# Mutating a minibinder against a Colwellia DUF469 family protein

A phenylalanine on a helix, next to a strand with four glycines in a row, marked the binding site on the target, a DUF469 family protein from Colwellia.

Target sequence: MHSRKSRRLRKKLYLDEFAVMGVELDCNLTCKDESELATIMDDFFVYVDTLNLCVGGGGDLTSFAGFISSQERYGSVTESDISSISNWLKGQNIVAEFNMGKLVDANYGT

Starting minibinder, 65 residues: PPRFWFIQVNGYYIRLPAGDWFDFPSPRAIFREFKESSFEEKVEILAEHSGMKESEVRRAFKRPR

The two are predicted to dock like this:
């Protein structure tokens, strides 16, 4: 059965089978100064890039929050990616606690 | 301690101090604005939200791929 929107249009709009998933992250830190903060943030950005993912958000010395999505146009964050990032965060002495959200639609999600 | 915001896309990343008057979009809104935009559009958006000049934002990006 064909929908009213064509496959080409659904792909352009990231609808249905072309939906892409992302995830929210909240992380509590125990950085003692800006140097430790800069180090953990730089290391985090590099690690996320190694997974072919991107991230944006904000923070301070005590915490940061971000949204993680795939660098690929039609790629999604996966449960495996969430596990990889969680394991990386668990290995960081200055990460006190963190919470990874559920996978959500990166364009339209709630 | 200062507040900051950050973006990492395609190996490029930037972390900038946020001013008290800066209205930073939510993490998900950052994704929606940034994934499909050109580098120049990213610079414009970041300058608007940070209160920095575009030249300063451009120089603050690190490690191009």

All structures, and the effect of every mutation, were computed rather than measured.

In the starting model, the binder's first strand paired with the target's glycine-rich strand through backbone hydrogen bonds to Val55, Gly57 and Gly59. Binder residues Phe6, Gln8 and Tyr13 gathered around that helical phenylalanine, target Phe45. Each round made one mutation in the baseline, the best binder up to that point.

## Round 1: threonine in place of Arg28

Arg28, in the binder's first helix, formed a salt bridge with target Glu24, lay against target Phe67 and hydrogen-bonded to the backbone of target Gly109. Per the model, threonine here probably impaired recognition of the target, and Arg28 stayed. The variant could not be placed with confidence. A short, neutral side chain presumably lacked the reach and charge for those partners.

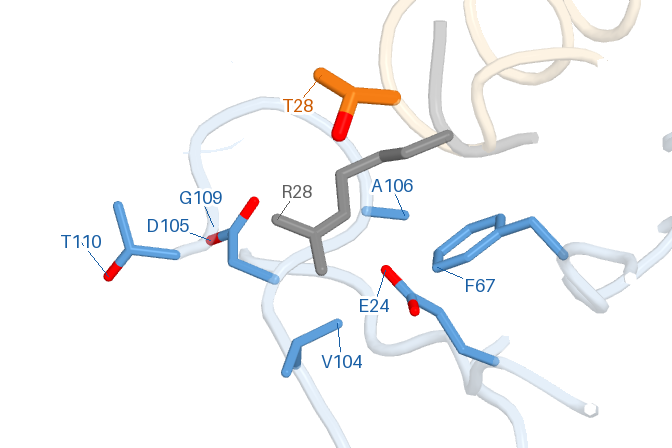
Threonine (orange) in place of Arg28 (gray), overlaid on the earlier pose, with target residues including Glu24, Phe67 and Gly109 in blue. Only one of the repeated predictions is pictured each time, with dashes for its possible hydrogen bonds; the discussion ignores those that don't recur across predictions.

## Round 2: histidine in place of Lys35

Lys35, in the same helix, only grazed the target's Val20, Ser70, Glu72, Arg73 and Gly75. In silico, the histidine variant's affinity declined sharply relative to the baseline, and it was dropped. No reliable pose emerged, and lysine's faint contacts did not explain so large a loss.

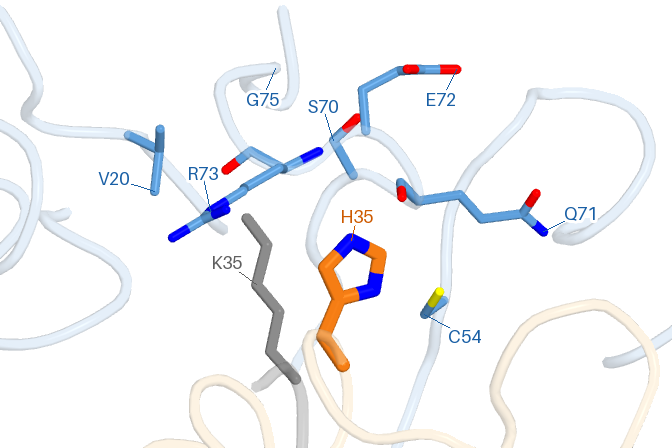
Histidine in place of Lys35, near target Val20, Ser70, Glu72 and Arg73.

## Round 3: valine in place of Pro64

Pro64, in the binder's C-terminal tail, had no consistent contact with the target. The valine variant's predicted affinity increased greatly, and it became the baseline.

Val64 settled against Val46 and Asp49 on the target's helix. Elsewhere, binder Asn10 and Lys35 gained hydrogen bonds to target Gln71 and Ser70, respectively, while binder Gly11 lost its bond to target Asp49. Removing proline's ring may have freed the tail to lay a small hydrophobic group on the helix.

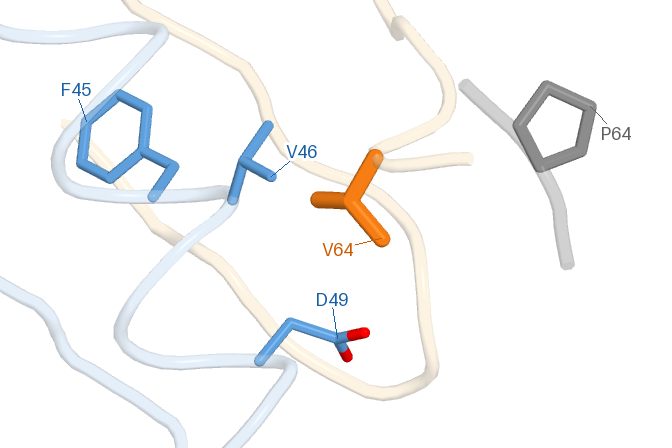
Valine in place of Pro64, with the old binder overlaid on the new pose, beside target Phe45, Val46 and Asp49.

## Round 4: leucine in place of Lys62

Lys62, also in the tail, brushed target Asp42. With leucine there, binding was predicted to be poorer, so lysine was kept. Leu62 found no lasting partner, and binder Arg15 traded its salt bridge with target Glu34 for one with target Asp42. A positive charge probably suited this acidic helix better than a hydrocarbon did.

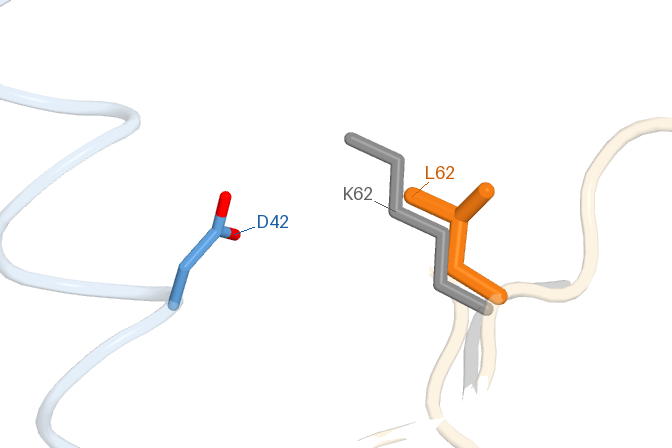
Leucine in place of Lys62, with target Asp42.

## Round 5: lysine in place of Gln8

Gln8, on the binder's first strand, touched target Phe45, hydrogen-bonded to the backbone of target Leu53 and paired its own backbone with target Val55. Per the model, lysine probably impaired recognition severely, and the baseline stood. The variant's placement was uncertain. Lysine may have put a charge where a neutral amide was needed to meet the target's backbone.

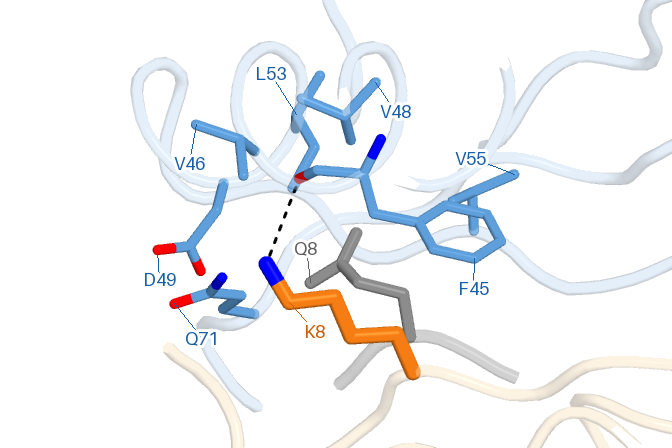
Lysine in place of Gln8, among target Phe45, Asp49, Leu53 and Val55.

## Round 6: lysine in place of Gly11

Gly11, in the loop between the binder's first two strands, made only glancing contact with target Asp49 and Gln71. In silico, the lysine variant's affinity declined, and glycine stayed.

Lys11 formed a salt bridge with target Asp49, but binder Gln8, Val9 and Asn10 lost contacts with target Phe45, Cys54 and Gln71, respectively. The turn may have depended on glycine's backbone freedom to seat its neighbours.

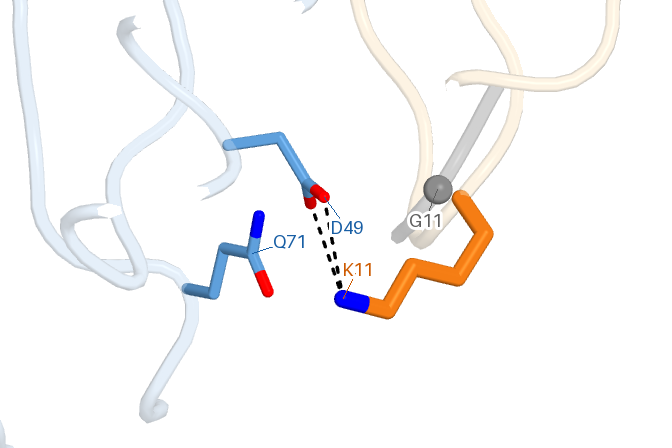
Lysine in place of Gly11, with target Asp49 and Gln71.

## Round 7: tyrosine in place of Phe6

Phe6, in the middle of the first strand, nestled among the target's Met41, Phe45, Phe64 and the stretch from Val55 to Gly58. The tyrosine variant's computed affinity decreased steeply, and it was set aside.

Tyr6 kept the backbone bond to target Gly57 and reached target Leu37, but no longer lay along the target's strand. Binder Phe4 also lost much of its packing. The pocket seemed to have no place for a polar hydroxyl.

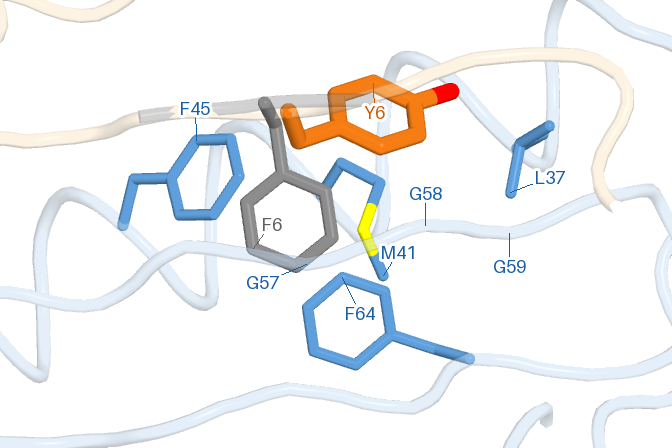
Tyrosine in place of Phe6, among target Leu37, Met41, Phe45 and Phe64.

## Round 8: leucine in place of Phe31

Phe31, in the first helix, rested on target Cys54 and Val55. With leucine substituted, binding was expected to be better, and the mutation was carried forward.

Leu31 held those contacts and added target Gly56, Phe67 and Ile68, while binder Pro27 reached target Ala65 and Phe67. A smaller aliphatic side chain probably let the helix fit more closely against the target's sheet.

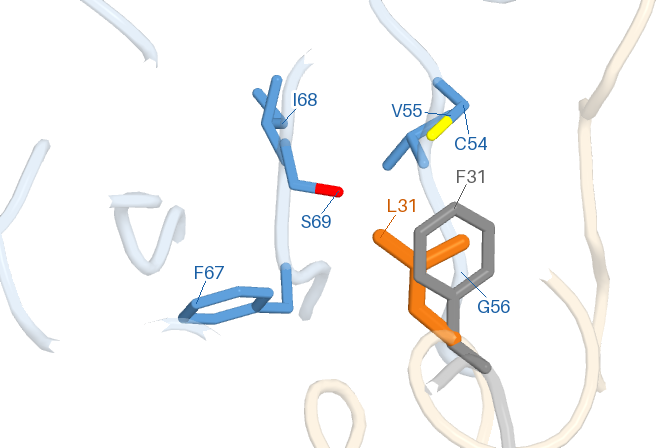
Leucine in place of Phe31, with target Cys54, Val55, Gly56, Phe67 and Ile68.

## Round 9: arginine in place of Glu36

Glu36, in the loop after the first helix, had a hydrogen bond to target Tyr14 and a salt bridge with target Arg73. Per the model, arginine probably enhanced recognition, and it entered the baseline.

Arg36 gave up both bonds and simply leaned on target Tyr14, while binder Arg28 regained its salt bridge with target Glu24. The local contacts did not explain the gain, though the target's overall negative charge may have favored the reversal.

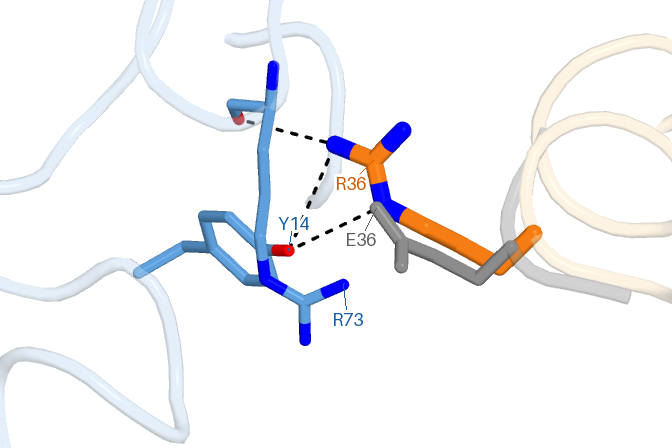
Arginine in place of Glu36, with target Tyr14 and Arg73.

## Round 10: histidine in place of Ser26

Ser26, just before the first helix, hydrogen-bonded to the backbone of target Thr110. In silico, the histidine variant's affinity was on par with the baseline, which was retained. His26 made no stable contact, while binder Asn10 gained hydrogen bonds to target Gln71. Either the bond to the target's last residue mattered little, or shifts elsewhere offset its loss.

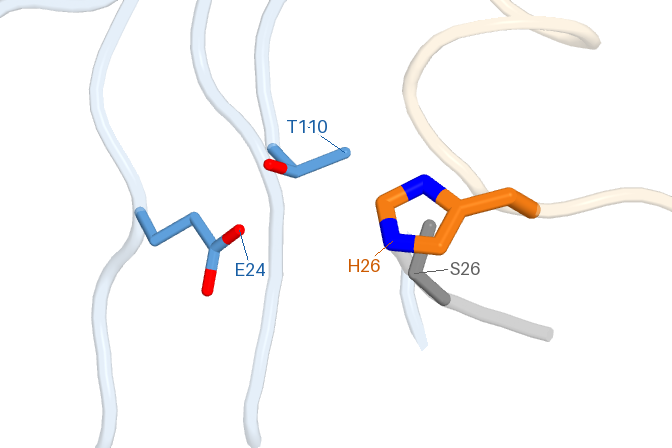
Histidine in place of Ser26, with target Glu24 and Thr110.

## Round 11: arginine in place of Val64

Val64 held the binder's tail against target Val46 and Asp49. The arginine variant's modelled affinity decreased greatly, and valine remained.

Arg64 touched the same residues and even added a salt bridge with target Asp49, but binder Tyr13 lost its hydrogen bond to target Asp42. The patch apparently preferred a compact hydrophobic group to a long, charged one.

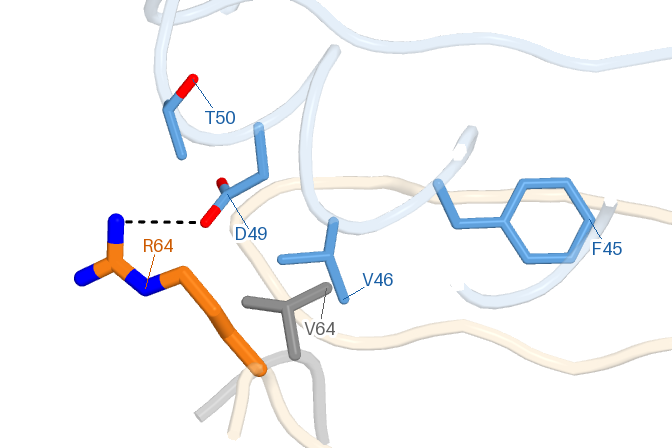
Arginine in place of Val64, with target Phe45, Val46, Asp49 and Thr50.

## Round 12: leucine in place of Ile30

Ile30, in the first helix, lay on target Gly57. With leucine there, predicted binding was comparable, and the baseline did not change. Leu30 contacted the adjacent target Gly56 instead. The glycines, having no side chains, probably did little to distinguish between the two isomers.

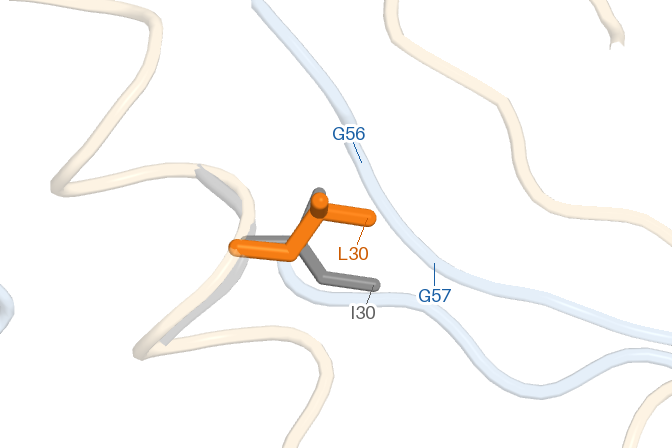
Leucine in place of Ile30, with target Gly56 and Gly57.

## Round 13: serine in place of Phe6

Phe6 still filled the space between the target's glycine-rich strand and its Met41, Phe45 and Phe64. Per the model, serine probably weakened recognition drastically, and it was not adopted.

Ser6 retained only the contact with target Phe45 and the backbone bond to target Gly57, while binder Phe4 picked up target Gly58 and Phe64. Taken with the tyrosine result, this suggested a pocket that needed filling with something both large and nonpolar.

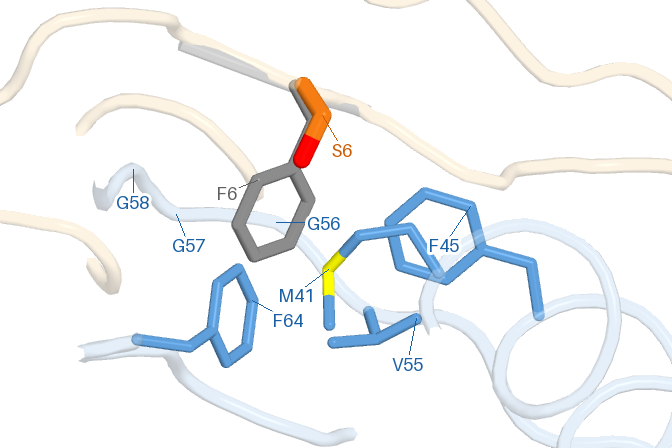
Serine in place of Phe6, among target Met41, Phe45, Gly57 and Phe64.

## Round 14: valine in place of Leu31

Leu31 spanned the target's Cys54, Val55, Gly56, Phe67 and Ile68. In silico, the valine variant's affinity roughly matched the baseline's, and leucine stayed.

Val31 let go of target Cys54 and Ile68 but kept the rest. Both aliphatic residues reached target Gly56 and Phe67, which phenylalanine had missed just before its replacement, so fit probably mattered more than bulk.

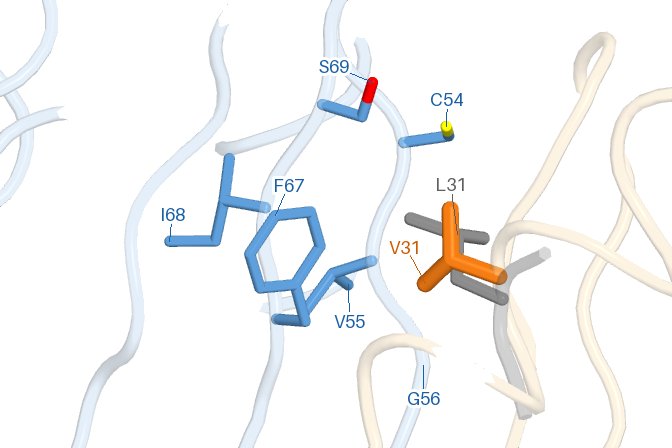
Valine in place of Leu31, with target Cys54, Val55, Gly56, Phe67 and Ile68.

## Round 15: tryptophan in place of Tyr13

Tyr13, on the binder's second strand, sat against target Phe45 and Asp42 and hydrogen-bonded to the latter. The tryptophan variant's predicted affinity fell sharply, so tyrosine was kept.

Trp13 reproduced those contacts, but binder Phe4 lost its packing against target Gly59 and Asp60, and binder Phe6 lost target Val55. The larger ring may have nudged the first strand out of position.

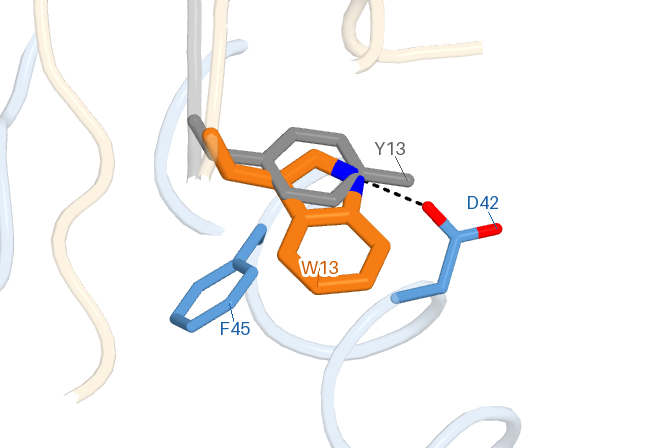
Tryptophan in place of Tyr13, with target Asp42 and Phe45.

## Round 16: arginine in place of Phe4

Phe4, early in the first strand, contacted the target's Leu37, Met41, Gly59 and Asp60. With arginine substituted, binding was expected to be far poorer, and the baseline held.

Arg4 kept the backbone bond to target Gly59 and formed a salt bridge with target Glu34, but the ring's packing was gone. Binder Phe6 also lost its packing along target Val55 to Gly57. An ion pair seemed a poor substitute for covering this hydrophobic surface.

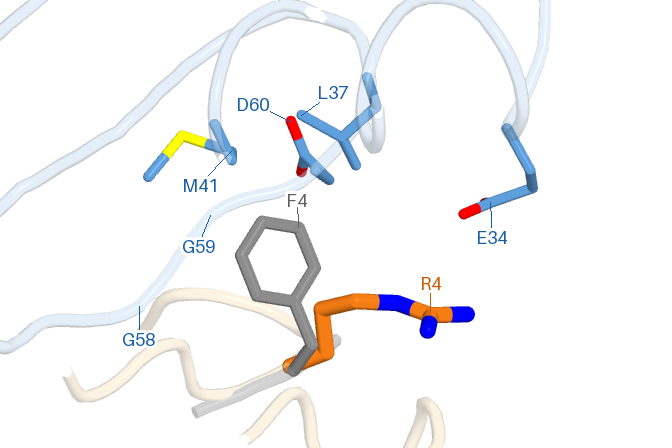
Arginine in place of Phe4, among target Glu34, Leu37, Met41 and Gly59.

## Round 17: glutamine in place of Pro2

Pro2, near the binder's N-terminus, lay over target Gly58 and Gly59. Per the model, glutamine probably left recognition intact, and proline was retained. Gln2 only skimmed the target, and binder Arg3 lost its backbone bond to target Gly59. This end of the strand pairing could apparently fray at little cost.

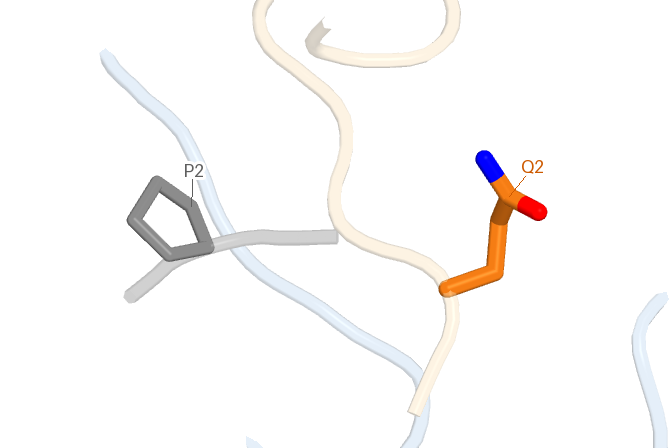
Glutamine in place of Pro2, with the old binder overlaid on the new pose and no target residue near enough to draw.

## Round 18: aspartate in place of Arg36

Arg36 rested against target Tyr14. In silico, the aspartate variant's affinity declined relative to the baseline, and arginine stayed.

Asp36 restored the hydrogen bond to target Tyr14 and the salt bridge with target Arg73 that glutamate had made, while binder Arg28 lost its bridge to target Glu24. Both acids thus trailed arginine, perhaps because engaging target Arg73 drew the helix away from better contacts at its other end.

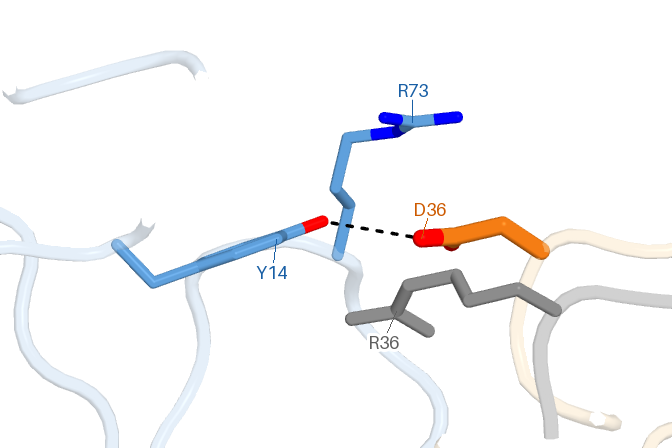
Aspartate in place of Arg36, with target Tyr14 and Arg73.

## The resulting design

The best design was the baseline set in round 9, with valine in place of Pro64, leucine in place of Phe31 and arginine in place of Glu36. It was predicted to bind far better than the starting design, and its interface was modelled with confidence.

Final sequence: PPRFWFIQVNGYYIRLPAGDWFDFPSPRAILREFKRSSFEEKVEILAEHSGMKESEVRRAFKRVR

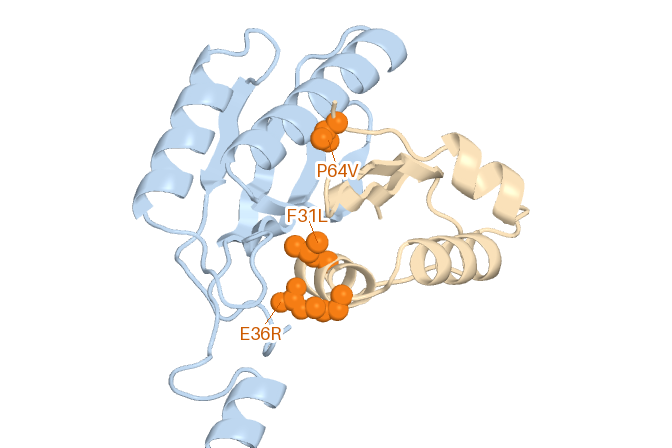
The whole final complex, with the target in pale blue, the binder in pale orange and the side chains that differ from the start as orange spheres.

## What the predictions favored

The predictions favored a binder strand paired with the target's Val55 to Gly59, with phenylalanines at binder positions 4 and 6 covering target Leu37, Met41, Phe45 and Phe64. Beside them, binder Gln8 and Tyr13 supplied neutral hydrogen-bonding groups, with glycine preferred at position 11 in the turn.

On the binder's helix, the models favored arginine at 28, a modest aliphatic residue such as leucine or valine at 31, and lysine at 35, followed by arginine rather than an acid at 36. In the tail, they favored lysine at 62 near target Asp42 and valine at 64 against target Val46. Binder positions 2, 26 and 30 each tolerated the one alternative tried.

The changes to avoid, by these predictions, were polar or charged groups at binder positions 4 and 6, a bulkier ring at 13, and loss of the basic side chains at 28, 35 and 62. New salt bridges from positions 4, 11 and 64 all came with weaker predicted binding, so even on this acidic target, added charge did not repay the loss of existing packing or hydrogen bonds.